Nanobody substitutions against a plasmid stabilization protein

The target is a plasmid stabilization system protein from Pseudomonadota: MPRRIVILDSAKVEFKDIKKHVKKEFGESVWNAVNAEYKNSFNLIKNNPEIGSHIDELKELGITNVKYALVRQTRVVYEFDESLVLIHMLIHTRRDFRTHLFKRLFNQ

The starting nanobody, numbered sequentially along the chain like the target, is: EVQLVESGGGLVQPGRSLTLSCAASGFTVSTAGMGWYRQAPGKQRELVAAIFLDRIEYADSVKGRFTISRDNAKNSIYLQMNSLRPEDTALYYCAARLLFSGKDYWGQGTQVTVSS

The two are predicted to dock like this:
Amino acid sequence: MPRRIVILDSAKVEFKDIKKHVKKEFGESVWNAVNAEYKNSFNLIKNNPEIGSHIDELKELGITNVKYALVRQTRVVYEFDESLVLIHMLIHTRRDFRTHLFKRLFNQ
Amino acid sequence: EVQLVESGGGLVQPGRSLTLSCAASGFTVSTAGMGWYRQAPGKQRELVAAIFLDRIEYADSVKGRFTISRDNAKNSIYLQMNSLRPEDTALYYCAARLLFSGKDYWGQGTQVTVSS
């Protein structure tokens, strides 16, 4: 049974920012390639969410249904169950995950 | 049912100390973003201190005077308030921000009054 995939509003904002940045710095052709990689990654996650990597900080807390997949220099962080995949955030690989979550939790 | 219960507020003289406590039930404090907020009459509620995993942040106005801590065994957080000033007078709230739920939970608050 195929899962549904939903991109949450917070991730949509981050996706728009990535699109804007990539188009500005590298142009439309590079953006088209990057966008295709995102679409492919979302399809892979939808069909088999277990292929993602564990997030060490969450694994330590016993949270195993939240993972990430890489698209270039971006971590696509998602939550899943048997019927649904939720894309929660897109975070650059150089960003500290704990700092990013902290800012997200407290709107700083 | 999630509950947060603050305690430890009171009337104190400037320069003295208080420790606030927040006991949590219905979730585990180590898995959440936990914070202390305060609100003085006629003012907006402001973040005082926050803790998530190993990260702690303070409002500039309280750095060096206040310390947030977490006790996982008691499922509680604390705010040690030293060198209290009249401008610290406020209703202090414990808050929890659960991962991935988008929901905030608040206690009822505990009053801290710093006055000569």

Every structure and effect described here is a prediction, and none rests on a binding measurement.

Does predicted binding rise after F100L? In the starting design, our first incumbent, Phe100 of the binder's CDR3 loop rests against target Leu58, Val66 and His88. No, it falls. The mutant cannot be placed reliably on the target, so its contacts are unknown, but leucine probably fills this largely hydrophobic patch less well than a broad aromatic ring.

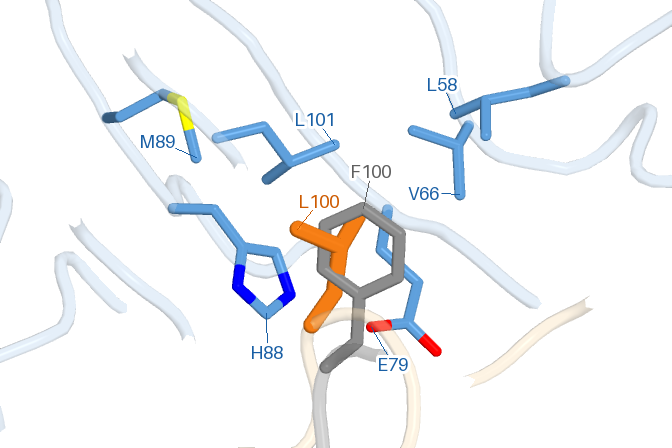
F100L is shown with the old side chain in gray, the new one in orange, and target residues including Leu58, Val66 and His88 in blue. Only one of the repeated predictions is pictured each time, with dashes for its possible hydrogen bonds; the discussion ignores those that don't recur across predictions.

Does L99N cost us any predicted binding? Binder Leu99, also in CDR3, lies against target Leu105. Yes, a great deal is predicted to be lost, and no dependable complex emerges. Asparagine is close to leucine in size, but its polar amide is probably a poor neighbor for a hydrocarbon side chain.

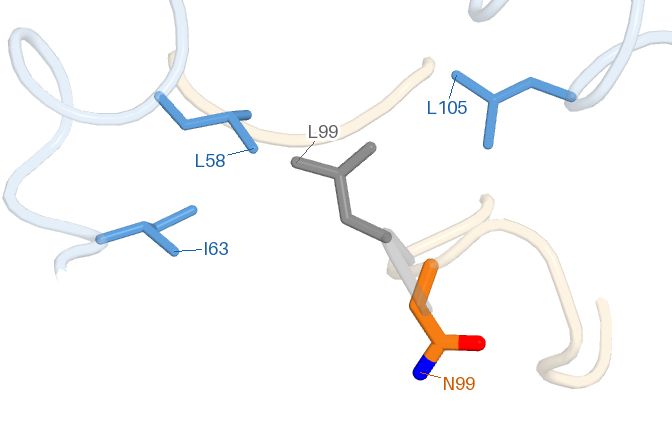
L99N is overlaid on the incumbent's pose beside target Leu58, Ile63 and Leu105.

Is the mutant with G33V, M34F and I51F a weaker or stronger partner in the model? In CDR1, Gly33 grazes target Leu105 and Phe106, and Met34 grazes Phe106; in CDR2, Ile51 just reaches target Phe102 and Phe106. Weaker, the prediction suggests, and its placement is uncertain. All three substitutions add bulk, which may crowd the interface or disturb the nanobody's own packing.

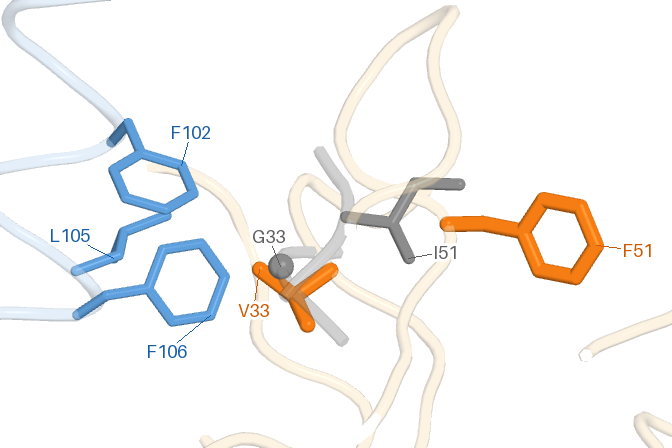
G33V and I51F appear with target Phe102, Leu105 and Phe106.

Before G33A, D54E and R97Q go on an order sheet, should we expect them to hurt binding? Binder Gly33 sits at the edge of target Leu105 and Phe106, and Asp54 in CDR2 forms a salt bridge with target Arg98. Arg97 in CDR3 contacts target Leu105 and Phe106 and hydrogen-bonds to the Leu105 backbone. Yes, predicted binding suffers badly. Disrupted polar contacts are a plausible cause, but with three changes and no trustworthy structure, we cannot assign blame.

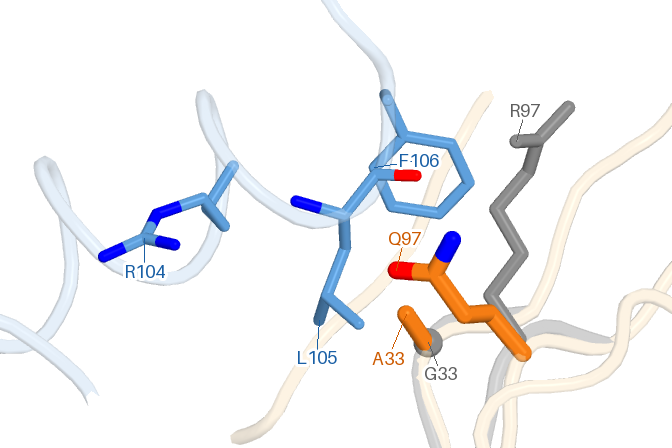
R97Q and G33A are superimposed on the incumbent's pose near target Arg104, Leu105 and Phe106.

If R55K were adopted, would it be worth keeping? Arg55 in CDR2 makes a salt bridge with target Asp96, hydrogen-bonds to Thr99 and lies along Arg98, Thr99 and Phe102. Not especially: predicted binding barely changes, and the incumbent stays. Lysine gives up the Arg98 contact but keeps the rest, so one long, positive side chain seems able to stand in for the other.

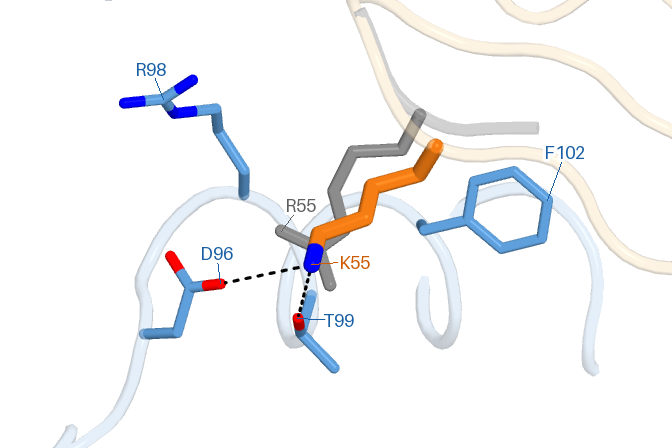
R55K is shown among target Asp96, Arg98, Thr99 and Phe102.

We need a design at least as good as the incumbent, so does L53F clear that bar? Leu53 in CDR2 touches target Glu57, Leu61 and Arg98. Yes, it matches the incumbent in predicted binding, though it is not carried forward. Phenylalanine meets the same residues, which suggests that the ring fits but adds little in this setting.

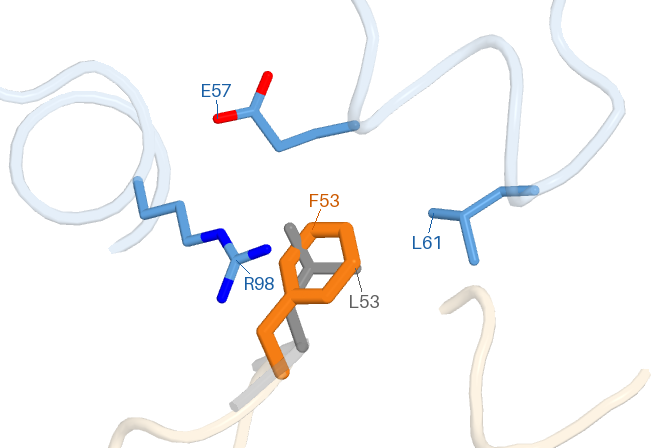
L53F is shown beside target Glu57, Leu61 and Arg98.

Does computed binding go up when L99W replaces the CDR3 leucine that contacts target Leu105? No, it goes down, and the model settles on no clear arrangement. Tryptophan is hydrophobic but may be too large. Taken with L99N, this suggests that both size and nonpolar character matter here.

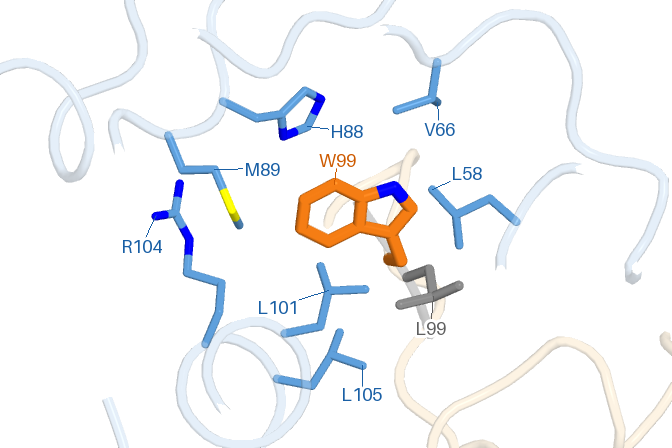
L99W appears with target residues including Leu58, Leu101 and Leu105.

Is there a price for combining G33F, R97L and F100T? Binder Gly33 brushes target Leu105 and Phe106, while binder Arg97 lies against both and bonds to the Leu105 backbone. Binder Phe100 covers target Leu58, Val66 and His88. Yes, the predicted loss of binding is large, leaving no credible complex to inspect. Removing the Phe100 ring probably contributes, given F100L, though the other substitutions may also do harm.

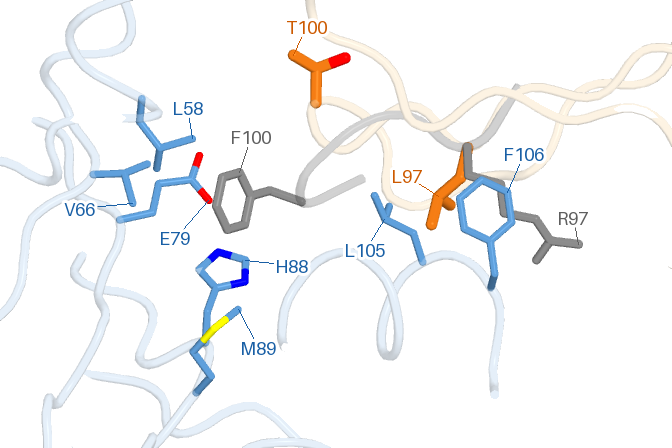
F100T and R97L are laid over the incumbent's pose, with target residues including Val66, His88, Leu105 and Phe106.

Do S30T, G33R and G35A make a weaker or stronger predicted partner? These CDR1 residues make only glancing contact: Ser30 with target Leu61, Gly33 with Leu105 and Phe106, and Gly35 with Phe106. Much weaker, according to the model, which cannot place the mutant with confidence. The glycines may leave room for the target helix. Every mutant replacing Gly33 has fared worse, although none changes it alone.

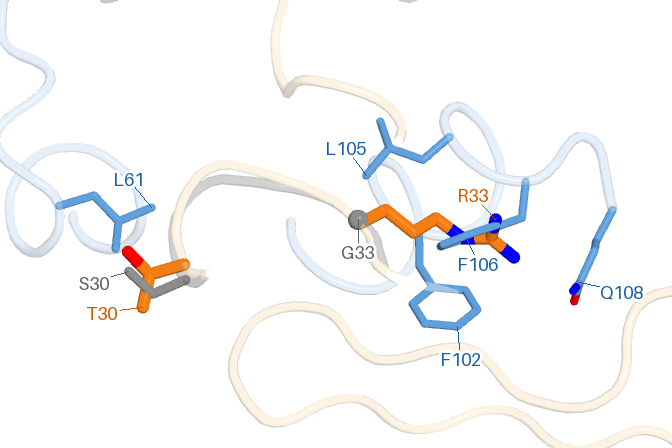
S30T and G33R are overlaid on the incumbent's pose near target residues including Leu61, Leu105 and Phe106.

Before we order R55Q, E57D and R97W together, are they predicted to hurt? Binder Arg55 pairs with target Asp96 and touches Arg98, Thr99 and Phe102, and the binder's own Glu57, in CDR2, also meets Phe102. Binder Arg97 engages target Leu105 and Phe106. Yes, computed binding suffers, and the new contacts cannot be established. Losing two positive side chains that donate hydrogen bonds may matter, as may aspartate's shorter reach or tryptophan's bulk.

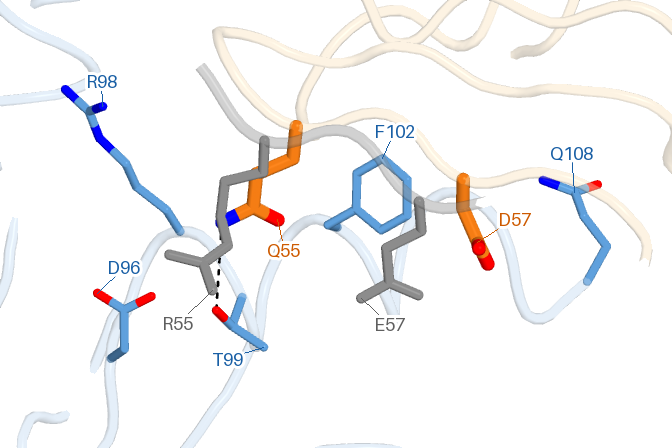
R55Q and E57D appear with target residues including Asp96, Thr99 and Phe102.

Would S30D, I56M and L98D be worth keeping as a set? Ser30 in CDR1, Ile56 in CDR2 and Leu98 in CDR3 only skim target Leu61, Phe102 and Leu105, respectively. No, predicted binding declines sharply, with no reliable structure. Such light contacts do not readily explain the drop, although placing negative charges near hydrophobic residues could be costly.

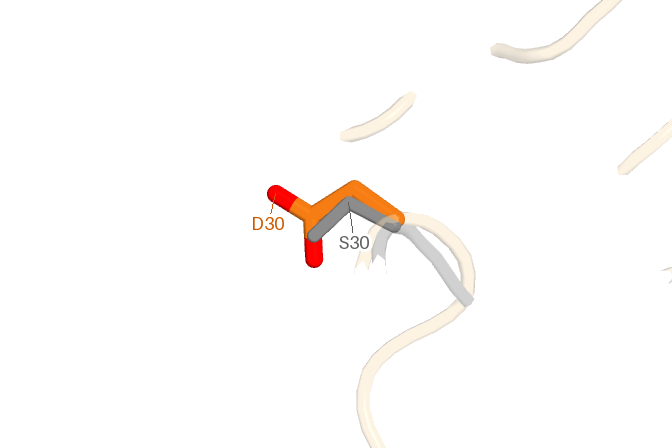
S30D is drawn on the incumbent's pose, with no target residue near enough to show.

Does R97K at least equal the incumbent? The CDR3 arginine lies against target Leu105 and Phe106 and donates a hydrogen bond to the Leu105 backbone. Yes, it surpasses it in predicted binding and becomes the new incumbent. Lysine touches both residues but lacks the hydrogen bond in this model, so the contacts do not explain the gain. Its slimmer tip may fit more easily while preserving the charge.

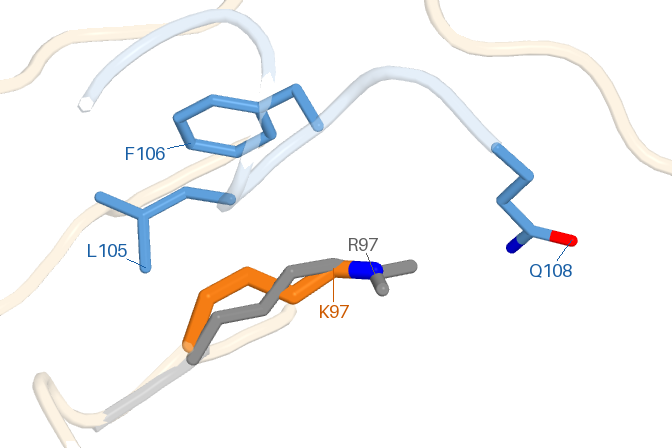
R97K is shown beside target Leu105, Phe106 and Gln108.

With Lys97 in place, does predicted binding rise after F52Y, R55M and K103L? Phe52 in CDR2 sits against target Leu101, Phe102 and Leu105. Binder Arg55 now touches target Thr99 and Phe102, hydrogen-bonding to the former, and Lys103 in CDR3 has no lasting target contact. No, predicted binding falls. Tyr52 keeps the same neighbors, Met55 adds target Arg98 but loses the hydrogen bond, and Leu103 remains unengaged. Tyrosine's hydroxyl may be unwelcome in this hydrophobic spot, but the mutant does not isolate it.

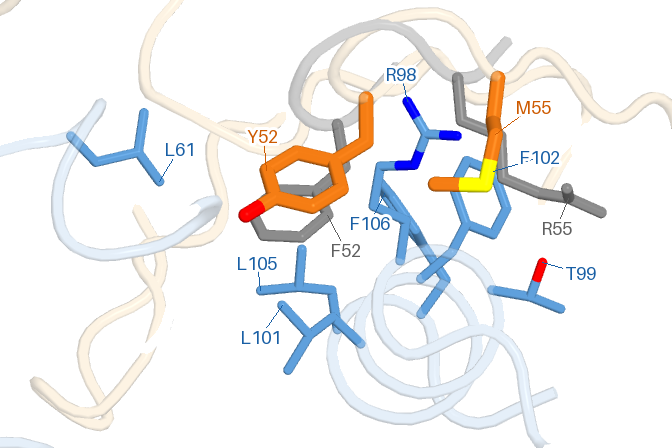
F52Y and R55M appear with target residues including Arg98, Thr99, Leu101, Phe102 and Leu105.

Does L98G, which removes a CDR3 side chain at a position that scarcely reaches target Leu105, cost us anything? No, the mutant gains predicted binding and takes over as incumbent. Gly98 is just as marginal a contact, but binder Thr31 and Phe52 now meet target Leu61, and binder Phe100 reaches target Val77. Glycine's small size or flexibility probably lets the loops settle closer, so a substitution can act through other residues.

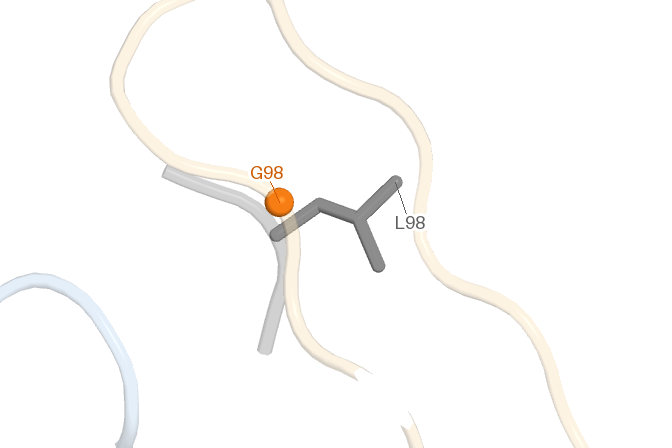
L98G is shown with no target residue close enough to draw.

Is the mutant carrying F52R, R55L and G98V modelled as a weaker or stronger partner? Binder Phe52 contacts target Leu61, Leu101, Phe102 and Leu105; binder Arg55 bonds to target Thr99 and touches Phe102; binder Gly98 grazes Leu105. Far weaker, the prediction indicates, with no convincing placement. Putting arginine's charge in a hydrophobic cluster is a likely cause, and valine may also undo the benefit of Gly98.

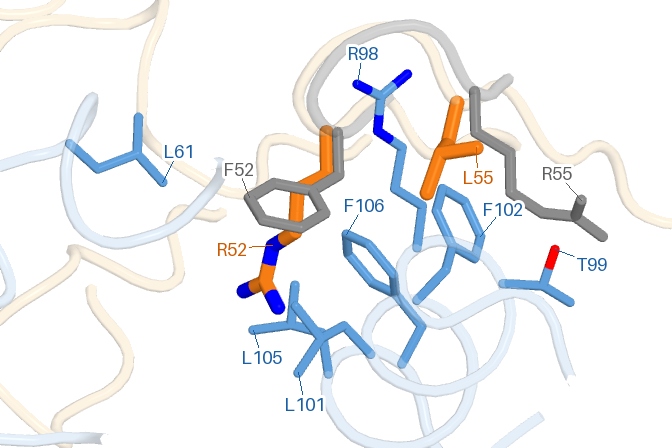
F52R and R55L are superimposed on the incumbent's pose, with target residues including Leu61, Thr99, Phe102 and Leu105.

Before ordering F52L with R55V, should we expect harm? They replace the binder ring nestled among target Leu61, Leu101, Phe102 and Leu105, and the arginine that bonds to target Thr99 and touches Phe102. No, the pair actually helps predicted binding and joins Lys97 and Gly98 in the incumbent. Leu52 trades target Leu61 for Phe106, while Val55 rests on target Arg98 and Phe102. Elsewhere, binder Leu99 leaves target Leu105, binder Phe100 leaves Val77, and binder Ser101 loses a hydrogen bond to target Glu79. Compact nonpolar side chains may suit the helix well enough to outweigh these losses, though neither earns the credit alone.

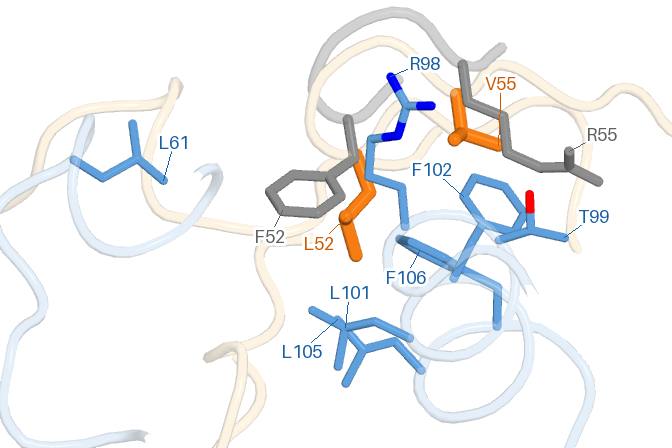
F52L and R55V appear with target residues including Arg98, Leu101, Phe102, Leu105 and Phe106.

Does the mutant with S30R, T31K and L53F clear the bar this incumbent sets? Ser30 and Thr31 in CDR1 now only brush target Leu61, while binder Leu53 touches target Glu57, Leu61 and Arg98. Yes, it exceeds it in predicted binding, and all three are kept. Arg30 and Lys31 both lie against Leu61, and Phe53 adds target Phe97 and Leu101 to the leucine's contacts, although binder Leu52 loses Phe106. Broader packing is a plausible reason. Since L53F alone is neutral in the starting design, any benefit from the ring may depend on the other changes.

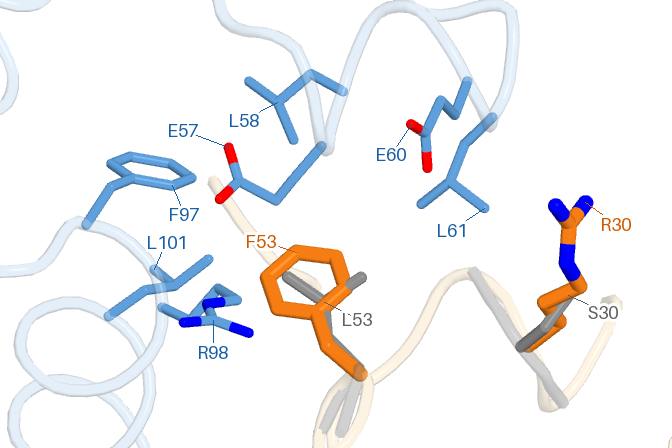
L53F and S30R are shown with target residues including Glu57, Leu61, Phe97, Arg98 and Leu101.

The best design overall carries S30R, T31K, F52L, L53F, R55V, R97K and L98G, and is predicted to bind far better than the start, with a confidently modelled interface: EVQLVESGGGLVQPGRSLTLSCAASGFTVRKAGMGWYRQAPGKQRELVAAILFDVIEYADSVKGRFTISRDNAKNSIYLQMNSLRPEDTALYYCAAKGLFSGKDYWGQGTQVTVSS

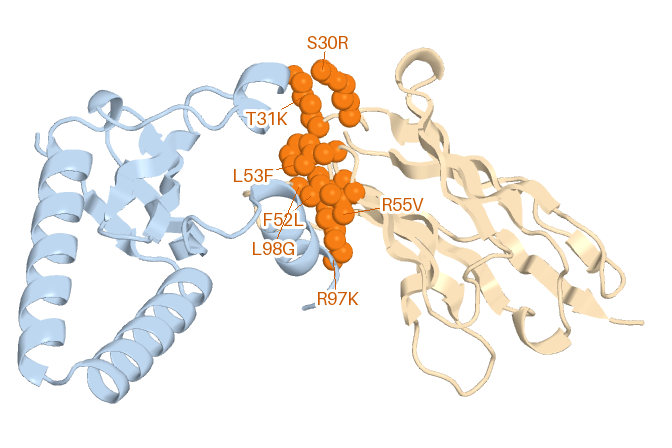
The whole final complex shows the target in pale blue, the binder in pale orange, and side chains that differ from the start as orange spheres.

The predictions favor a binder that covers the hydrophobic helix face formed by target Leu101, Phe102, Leu105 and Phe106 with modestly sized nonpolar side chains: framework Leu47, CDR2 Ala50, Leu52 and Val55, and CDR3 Leu99, which ends up against target Leu101. Aromatic rings suit the neighboring patches, with binder Phe100 over target Leu58, Val66, His88 and Leu101, and binder Phe53 reaching target Leu61 and Phe97.

Around this core, the favored design keeps binder Asp54 paired with target Arg98, binder Glu57 against target Phe102, and long side chains at binder positions 30 and 31 against target Leu61. Lysine is preferred at binder position 97, where it hydrogen-bonds to the target Leu105 backbone in the final model, and glycine at position 98.

The predictions argue most directly against trading binder Phe100 for a smaller side chain and against a polar or very bulky residue at position 99. On the less certain evidence of combined substitutions, they also discourage replacing binder Gly33, adding polarity or charge at position 52, and removing the positive charge at position 97.